A tryptophan on a loop, with an arginine close by on either side in the sequence, was the most distinctive residue at this site on the target, a bacterial DUF192 domain-containing protein. The starting binder was a 69-residue minibinder with three helices. All structures and binding outcomes described here were predicted by a model, and none was measured.

Target sequence: MVGTSGDYLVAFNRSRQREIAAKVLKAEDYQSRSQGLLGKGAMDPQEGLWIIPCPMIHTFFMKFAIDVLFLNRDLKVVRVMENLRPWRLSPWVFKAHSVLELAAGTVGGLTCVGDQIEIR

Starting binder: QAVRSLSRDLKLPIPFLKRMSKVIQKYFDKNGDKPSFEEGEKLLEEEFKDKPKFYKLFKKLVALAKKNQ

The two are predicted to dock like this:
């Protein structure tokens, strides 16, 4: 519960030299990947969830729309989905290894397929 | 958002996800808007009540969706 943990990562677009989000959590264990954003009421503009591994996402039972970056193993963007609404299923993205889920509007046309992402 | 469909740990098979998607799309086509949480739960429960393996997955998904973060 100790809310000041050092678990937050920063997602940065190296290709465009722009910070994407500064409150990114990594979901790589079974429970965090299973939970995802379910139960969450809203997402602040600086929040992100980086889910690994993950080639496809869904938004069933979610309460808000999100922006999604599908990333390959090198963290290069291979697919962008802006304003993915609740109750939807993404395509299966074969080249993706992980996804970065962001507050809707965060991408804003500023991160594109082929961009190199850093998450530290 | 729920965890990805092919996580080995949760094992959300593609047919399960596609079935949910079809049910929700039918609702959207008929009503012009997405269901509420409760409406979605009811629709999907009715769809899966006679499909035991999918019903188990559906109940797990709903439980995760009802947890607070």
């Amino acid at each position: 519960m100790v809310g000041t943990s050092g678990d937050y990562l920063v997602a940065f677009n190296r290709s465009r030299q722009r910070e994407i989000a500064a409150k990114v959590l990594k979901a790589e264990d079974y429970q965090s990947r299973s939970q995802g954003l379910l139960g969450k009421g809203a997402m602040d503009p600086q929040e992100g969830l980086w889910i690994i591994p993950c080639p496809m996402i869904h938004t069933f039972f979610m309460k808000f729309a999100i922006d999604v970056l599908f990333l390959n193993r090198d963290l290069k963007v291979v697919r962008v989905m802006e304003n993915l609404r609740p109750w939807r299923l993404s395509p299966w993205v074969f080249k993706a290894h992980s996804v970065l889920e962001l507050a809707a509007g965060t991408v804003g046309g500023l991160t594109c397929v082929g961009d190199q992402i850093e998450i530290r | 958002q729920a965890v990805r469909s092919l996580s080995r740990d949760l094992k959300l098979p593609i047919p399960f996800l596609k079935r949910m998607s079809k049910v929700i799309q039918k609702y959207f086509d008929k009503n012009g808007d997405k269901p509420s949480f409760e409406e979605g739960e009811k629709l999907l429960e009715e769809e899966f009540k006679d499909k035991p393996k999918f019903y188990k997955l559906f109940k797990k998904l709903v439980a995760l969706a009802k947890k607070n973060q």

## Variant 1: position 5

The first swap took the binder's serine 5, which had no stable contact with the target, to tyrosine. The variant came out ahead in the prediction and became the working design. The new ring lay against the target's Pro53 and Pro55, plausibly adding nonpolar contact, although the binder also shifted its pose.

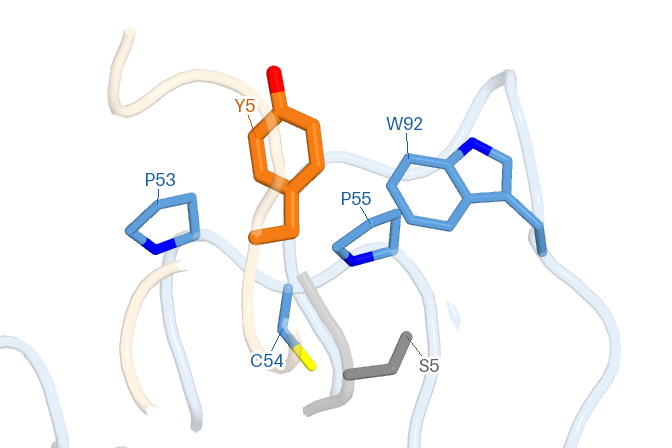
Serine 5 to tyrosine, with the old binder laid onto the new pose, the old side chain gray, the new one orange, and target Pro53, Cys54, Pro55 and Trp92 blue. Here and below, any dashes link polar atoms that lie close in one sampled model; only those that persist from model to model count as bonds in the text.

## Variant 2: position 9

Binder aspartate 9 was changed to asparagine. The aspartate had formed a salt bridge with target Arg33 and met target Tyr30 through packing and a backbone hydrogen bond. The prediction came out level, so Asp9 stayed. The neutral amide only grazed both partners, suggesting that these contacts were dispensable.

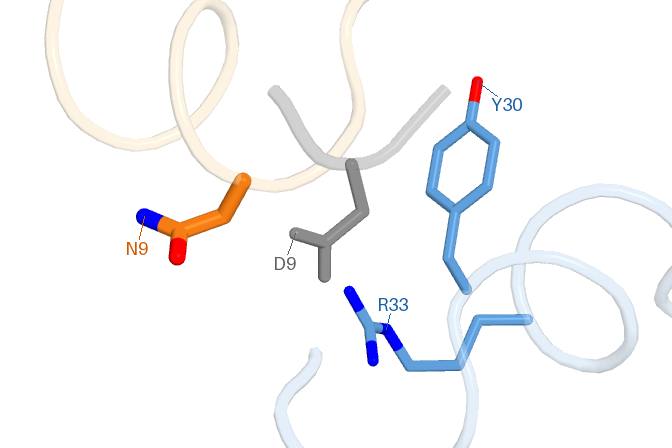
Aspartate 9 to asparagine, beside target Tyr30 and Arg33.

## Variant 3: position 5

Tyrosine 5 to proline removed the binder ring resting on target Pro53 and Pro55. This came out ahead in the prediction and was carried forward. Pro5 sat against the target's Trp92 instead. Proline pairs well with aromatic faces and restricts the backbone, and either property may have helped this loop.

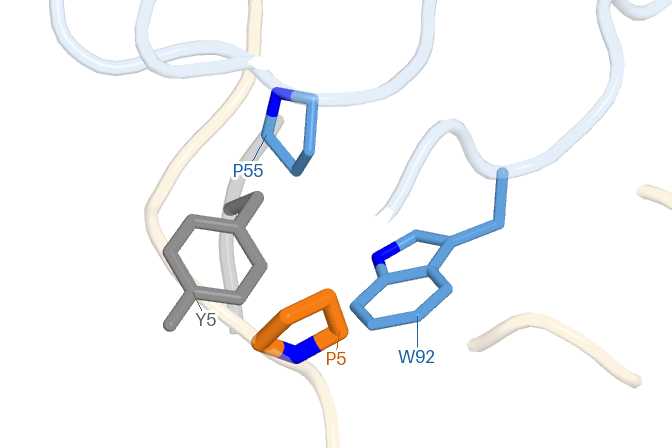
Tyrosine 5 to proline near target Pro55 and Trp92, with the old binder laid onto the new pose.

## Variant 4: positions 8 and 28

Arginine 8 to lysine came with phenylalanine 28 to tryptophan, at two binder positions lacking a lasting target contact. The pair came out ahead in the prediction, and both entered the working design. Lys8 still had no partner, but Trp28 lay against target Arg85 and Arg88, and binder Gln25 gained a hydrogen bond to that same Arg88. A broad indole suits arginine side chains, making Trp28 the likelier contributor, though neither swap was tested alone.

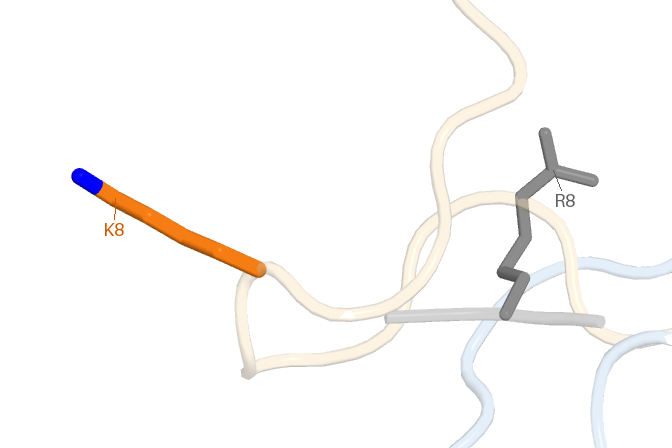
Arginine 8 to lysine, with the old binder laid onto the new pose and no target residue near enough to draw.

## Variant 5: position 58

In the binder's third helix, phenylalanine 58, which touched target Phe61, went to tyrosine. The predicted result was about even, and Phe58 was retained. Tyr58 only brushed Phe61, so the added hydroxyl apparently offered nothing at this nonpolar spot.

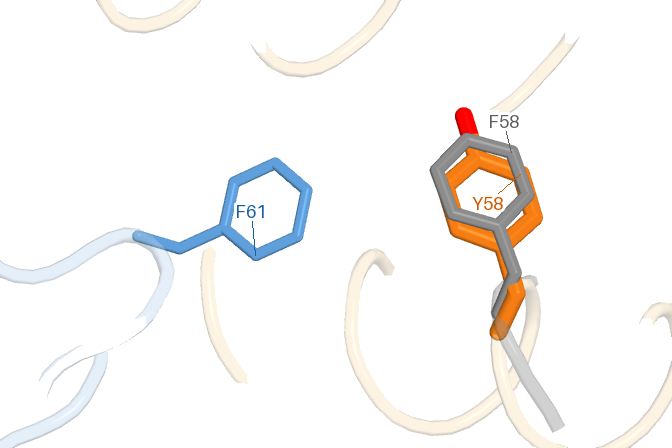
Phenylalanine 58 to tyrosine, beside target Phe61.

## Variant 6: positions 25 and 34

This variant took binder glutamine 25 to phenylalanine and lysine 34 to serine. The glutamine had hydrogen-bonded to target Arg88, while the lysine had lain along target Pro86 and Trp87. It came out far behind in the prediction and was dropped. Phe25 found no steady partner, Ser34 scarcely reached the lysine's former neighbours, and binder Trp28 lost target Arg85. The hold on this target loop seems to have loosened at several points, but the blame cannot be divided between the swaps.

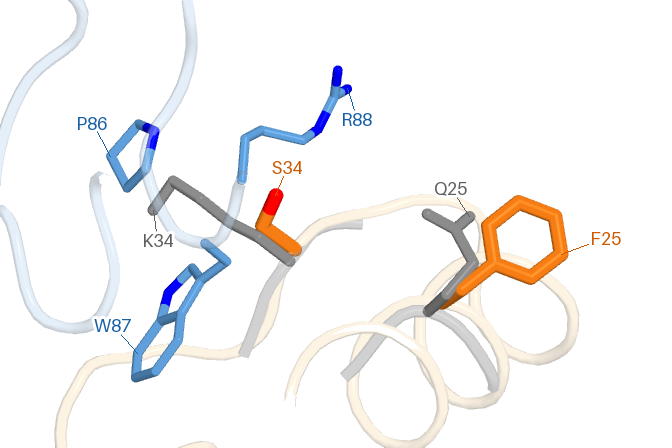
Lysine 34 to serine and glutamine 25 to phenylalanine, with target Pro86, Trp87 and Arg88.

## Variant 7: position 14

Binder isoleucine 14, in contact with target Met56, was swapped to leucine. Neither version came out ahead in the prediction, and Ile14 remained. Leucine met the same methionine, which suggests that either nonpolar shape would serve.

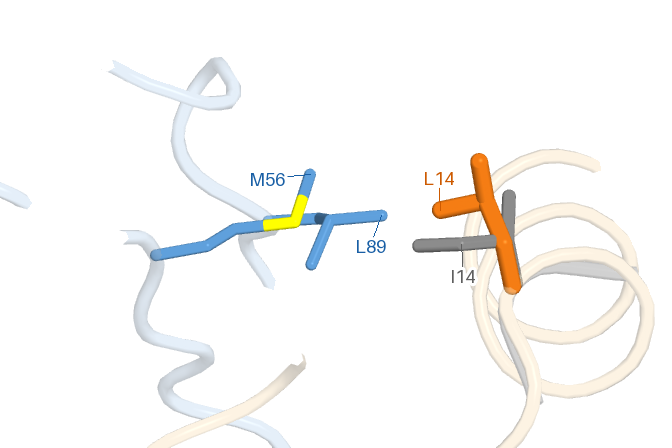
Isoleucine 14 to leucine, with target Met56 and Leu89.

## Variant 8: positions 4 and 34

Binder arginine 4 went to phenylalanine and lysine 34 to aspartate. The arginine had rested on target Trp92, and the lysine on target Pro86 and Trp87. In the prediction this combination came out ahead, and it became the working design.

Phe4 lay against target Arg33. Asp34 kept the Trp87 contact and formed salt bridges with target Arg85 and Arg88, and the binder's neighbouring Asp33 also paired with Arg85. Binder Phe37 picked up target Lys63, while binder Gln25 and Trp28 lost their arginine contacts. Replacing a positive charge with a negative one beside two arginines is a plausible explanation, although this variant did not separate the two swaps.

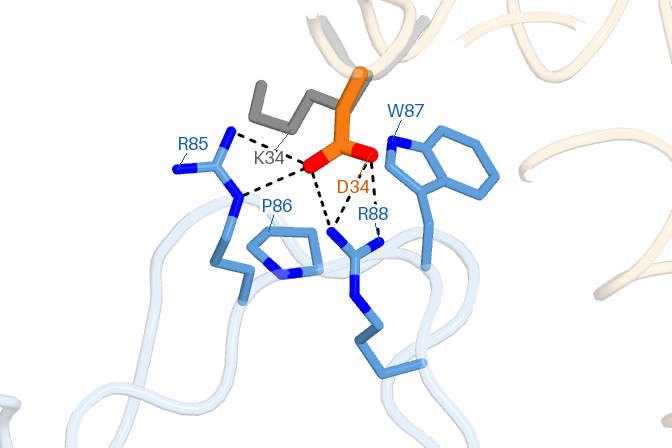
Lysine 34 to aspartate, with target Arg85, Pro86, Trp87 and Arg88.

## Variant 9: position 34

Aspartate 34 to tyrosine replaced the binder residue that paired with target Arg85 and Arg88 and touched Trp87. The variant came out behind in the prediction, so Asp34 stayed. Tyrosine contacted Trp87 and Arg88 and hydrogen-bonded to the latter, but both salt bridges were gone. So were those from binder Asp33 to target Arg85 and binder Asp9 to target Arg33. Extra packing apparently could not replace negative charge here.

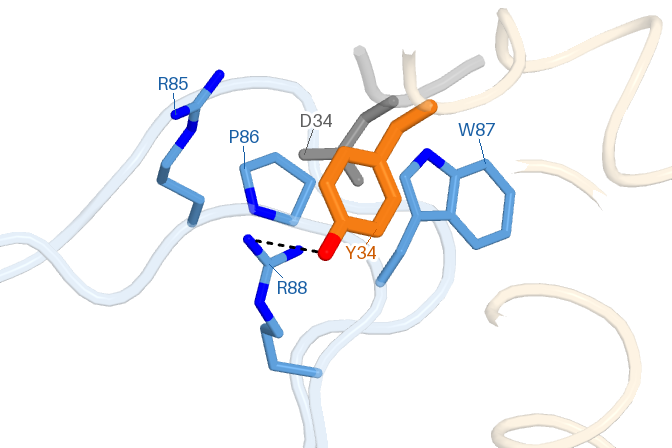
Aspartate 34 to tyrosine, against the target loop from Arg85 to Arg88.

## Variant 10: positions 1 and 12

Binder glutamine 1 was changed to arginine and leucine 12 to isoleucine. Gln1 had nestled against the target's Gln35 to Leu38 stretch and His58, hydrogen-bonding to the backbones of Leu37 and His58, while Leu12 had only skimmed His58. The prediction was essentially unchanged, and neither swap was kept.

Neither new residue held a steady contact, and binder Phe37 lost target Lys63. However, binder Leu17 and Leu61 reached target His58, and binder Ile24 reached target Phe60, which may have offset the losses.

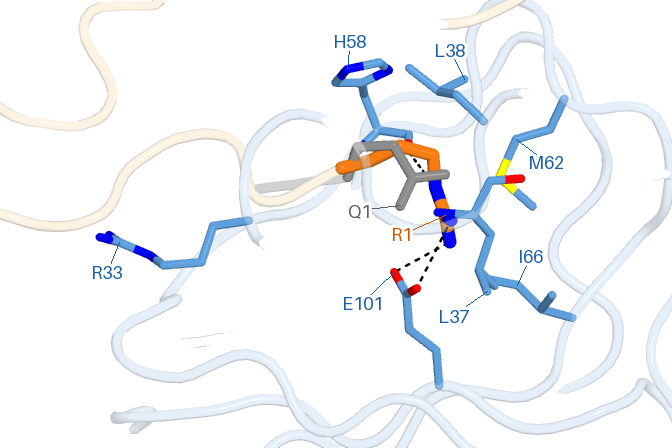
Glutamine 1 to arginine, with target residues including Leu37, Leu38, His58 and Glu101.

## Variant 11: position 2

Binder alanine 2, which touched target Arg33 and shared a backbone hydrogen bond with it, went to threonine. This came out level in the prediction and was set aside. Thr2 kept both interactions and added target Cys54. Elsewhere, binder Leu17 gained target His58 and binder Gln1 lost target Leu37. A bond between backbones can survive a change of side chain, which may explain the tolerance.

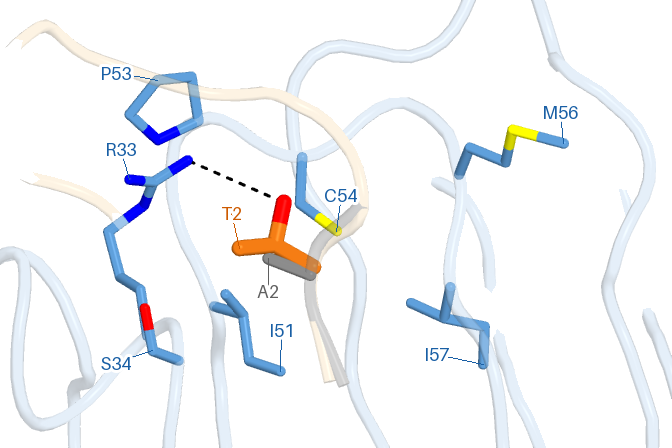
Alanine 2 to threonine, with target residues including Arg33, Cys54 and Met56.

## Variant 12: positions 28 and 64

Tryptophan 28 to lysine was paired with leucine 64 to methionine. The binder's Trp28 by now only grazed target Arg85 and Arg88, while its Leu64 touched target Ser34 and Leu38 and made a backbone hydrogen bond to target Gln35. The prediction was about a tie, leaving the working design unchanged.

Met64 preserved those contacts and added packing against Gln35, whereas Lys28 put a positive charge near Arg88. Binder Phe4 and Leu10 gained target Tyr30, and binder Asp9 lost its salt bridge. Gains and costs may have cancelled, or each may have been small.

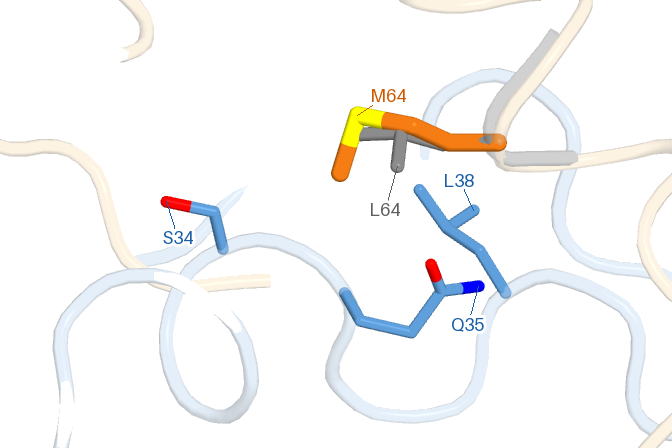
Leucine 64 to methionine, with target Ser34, Gln35 and Leu38.

## Variant 13: position 4

Phenylalanine 4 to glutamine removed the binder ring lying on target Arg33. The variant came out neither ahead nor behind in the prediction and was not adopted. Gln4 made only glancing contact with target Pro55 and Trp92, binder Asp9 lost its salt bridge, and binder Leu17 gained target His58. The ring therefore seemed inessential.

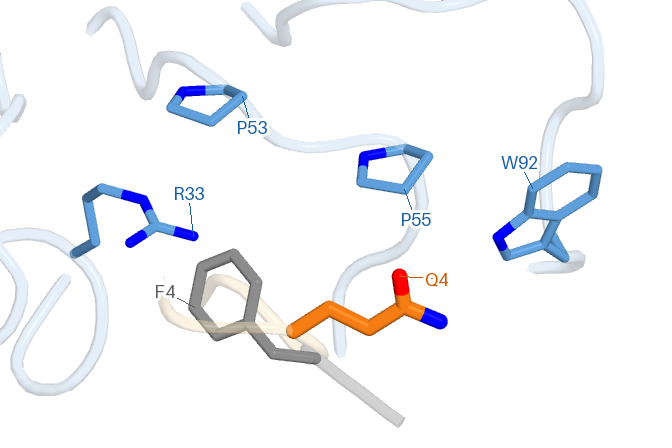
Phenylalanine 4 to glutamine, with target Arg33, Pro53, Pro55 and Trp92.

## Variant 14: positions 64 and 65

Binder leucine 64 went to tryptophan and alanine 65 to arginine. The leucine had engaged target Ser34, Gln35 and Leu38, and the alanine had touched target Phe61 while its backbone bonded to that of target Gly39. Together the swaps came out far behind in the prediction and were discarded.

The larger side chains still reached the target, but the backbone hydrogen bonds to Gln35 and Gly39 disappeared. Binder Gln1 and Asp9 also lost some contacts. Added bulk probably kept the helix from seating closely, though either swap could have been responsible.

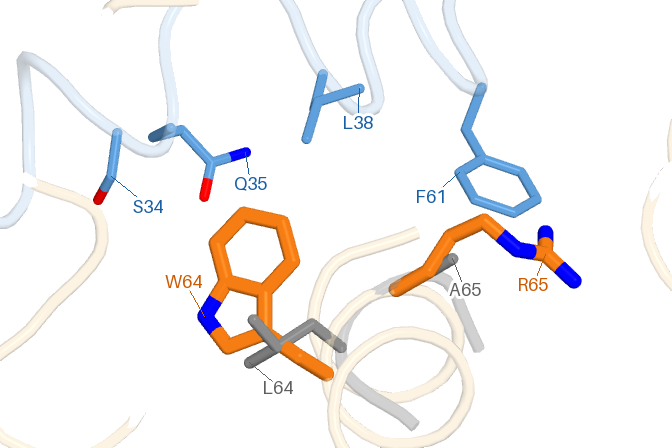
Leucine 64 to tryptophan and alanine 65 to arginine near target Ser34, Gln35, Leu38 and Phe61, with the old binder laid onto the new pose.

## Variant 15: positions 24 and 69

Isoleucine 24 to tyrosine accompanied glutamine 69 to methionine. The binder's Ile24 had leaned on target Trp87, and its Gln69 had just brushed target Gly39, Lys40 and Gly41. In the prediction the variant came out far behind, and neither swap was retained.

Tyr24 kept Trp87 and added packing and a hydrogen bond with target Arg88, while Met69 hardly reached target Lys63. Binder Gln1, Asp9 and Phe37 lost interactions with target Leu37, Arg33 and Lys63, respectively. The larger ring may have disturbed the overall fit, but the contacts do not clearly explain so large a drop.

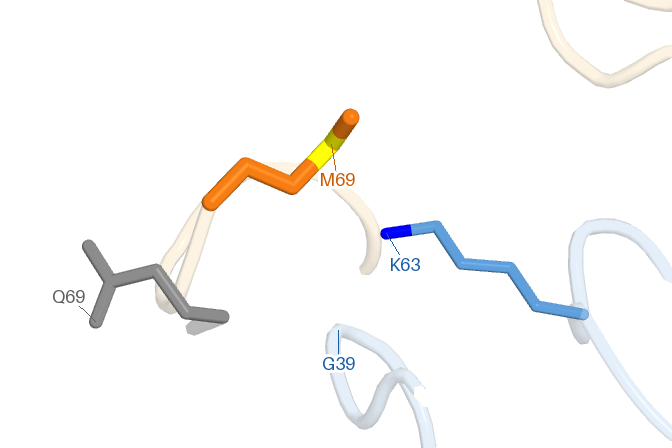
Glutamine 69 to methionine, with target Gly39 and Lys63.

## Variant 16: position 21

Binder serine 21, at the edge of contact with target Phe60 and Leu89, was swapped to threonine. The prediction came out even, and Ser21 stayed. Thr21 remained just as marginal, although binder Leu64 gained packing against target Gln35. One extra methyl group was probably too little to matter.

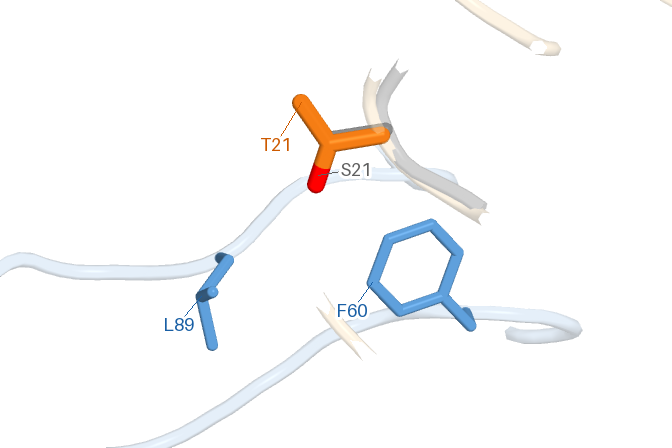
Serine 21 to threonine, near target Phe60 and Leu89.

## Variant 17: positions 3 and 24

Binder valine 3 was changed to phenylalanine and isoleucine 24 to valine. Val3 had lain along target Met56, Ile57 and His58, with a backbone hydrogen bond to Met56, and Ile24 had touched target Trp87. The pair drew level in the prediction and was not carried forward.

Val24 kept Trp87, but Phe3 made only faint contacts, binder Ala2 lost its backbone bond, and binder Gln1 lost some packing. Binder Leu17 gained target His58. The prediction apparently depended little on the exact arrangement of the binder's first residues.

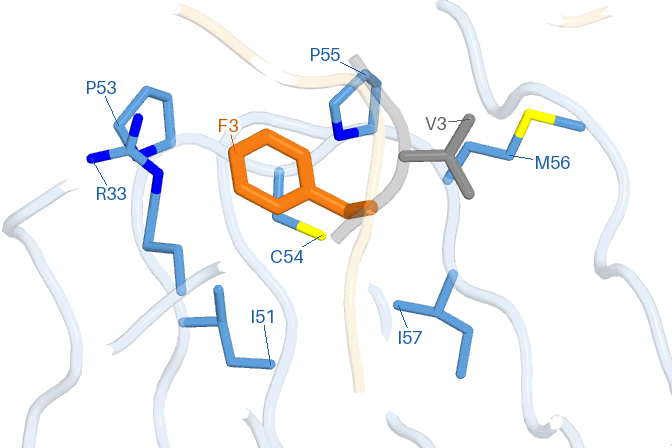
Valine 3 to phenylalanine, with target residues including Arg33, Met56 and Ile57.

## Variant 18: position 4

Binder phenylalanine 4, resting against target Arg33, went to leucine. The predicted outcome was about the same, so Phe4 remained. Leu4 contacted target Trp92 instead. Together with the glutamine result, this suggested that the position accepts quite different uncharged side chains.

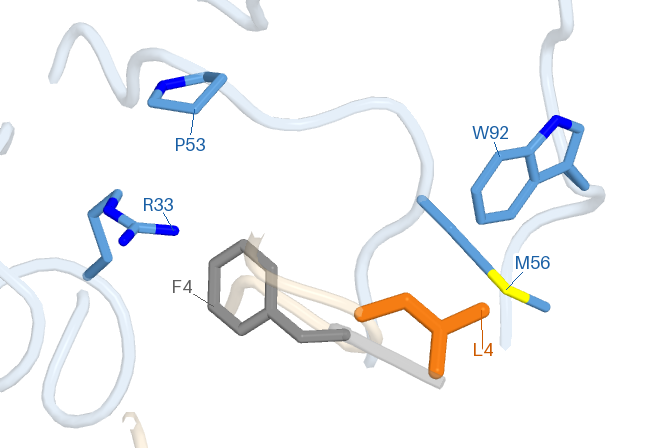
Phenylalanine 4 to leucine, with target Arg33, Pro53, Met56 and Trp92.

## The resulting design

The best design overall was variant 8, which came out far ahead of the starting binder in the prediction and had a confidently modelled interface. It carried arginine 4 to phenylalanine, serine 5 to proline, arginine 8 to lysine, phenylalanine 28 to tryptophan and lysine 34 to aspartate.

Final binder: QAVFPLSKDLKLPIPFLKRMSKVIQKYWDKNGDDPSFEEGEKLLEEEFKDKPKFYKLFKKLVALAKKNQ

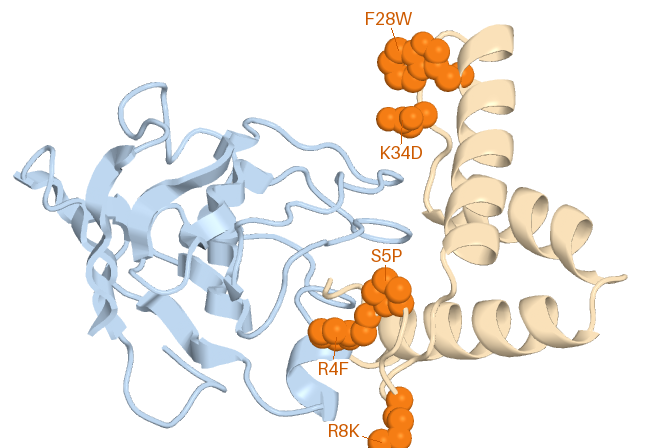
The whole final complex, with the target pale blue, the binder pale orange and the side chains that differ from the start as orange spheres.

## What the predictions favored

The favored interface had a nonpolar core. Binder Phe37, Leu44, Phe58, Leu61, Val62 and Ala65 gathered around target Phe61, while binder Ile14, Leu17 and Met20 covered target Met56, Phe60 and Leu89. Binder Ile24 and Pro35 held target Trp87. Many of these positions were never varied, so their importance is inferred from the modelled contacts.

The clearest side-chain preferences were for aspartate at binder position 34, facing target Arg85 and Arg88, and proline at position 5. The predictions were also consistent with keeping a modest aliphatic residue at 24, leucine or methionine at 64, and alanine at 65, where the binder's backbone bonded to the target. Positions 1 to 4, 9, 14 and 21 tolerated the swaps tried without benefiting from them.

The predictions argued against giving up the negative charge at binder position 34. They also disfavored three combinations, each tested only as a pair: Phe25 with Ser34, Tyr24 with Met69, and the bulky Trp64 with Arg65.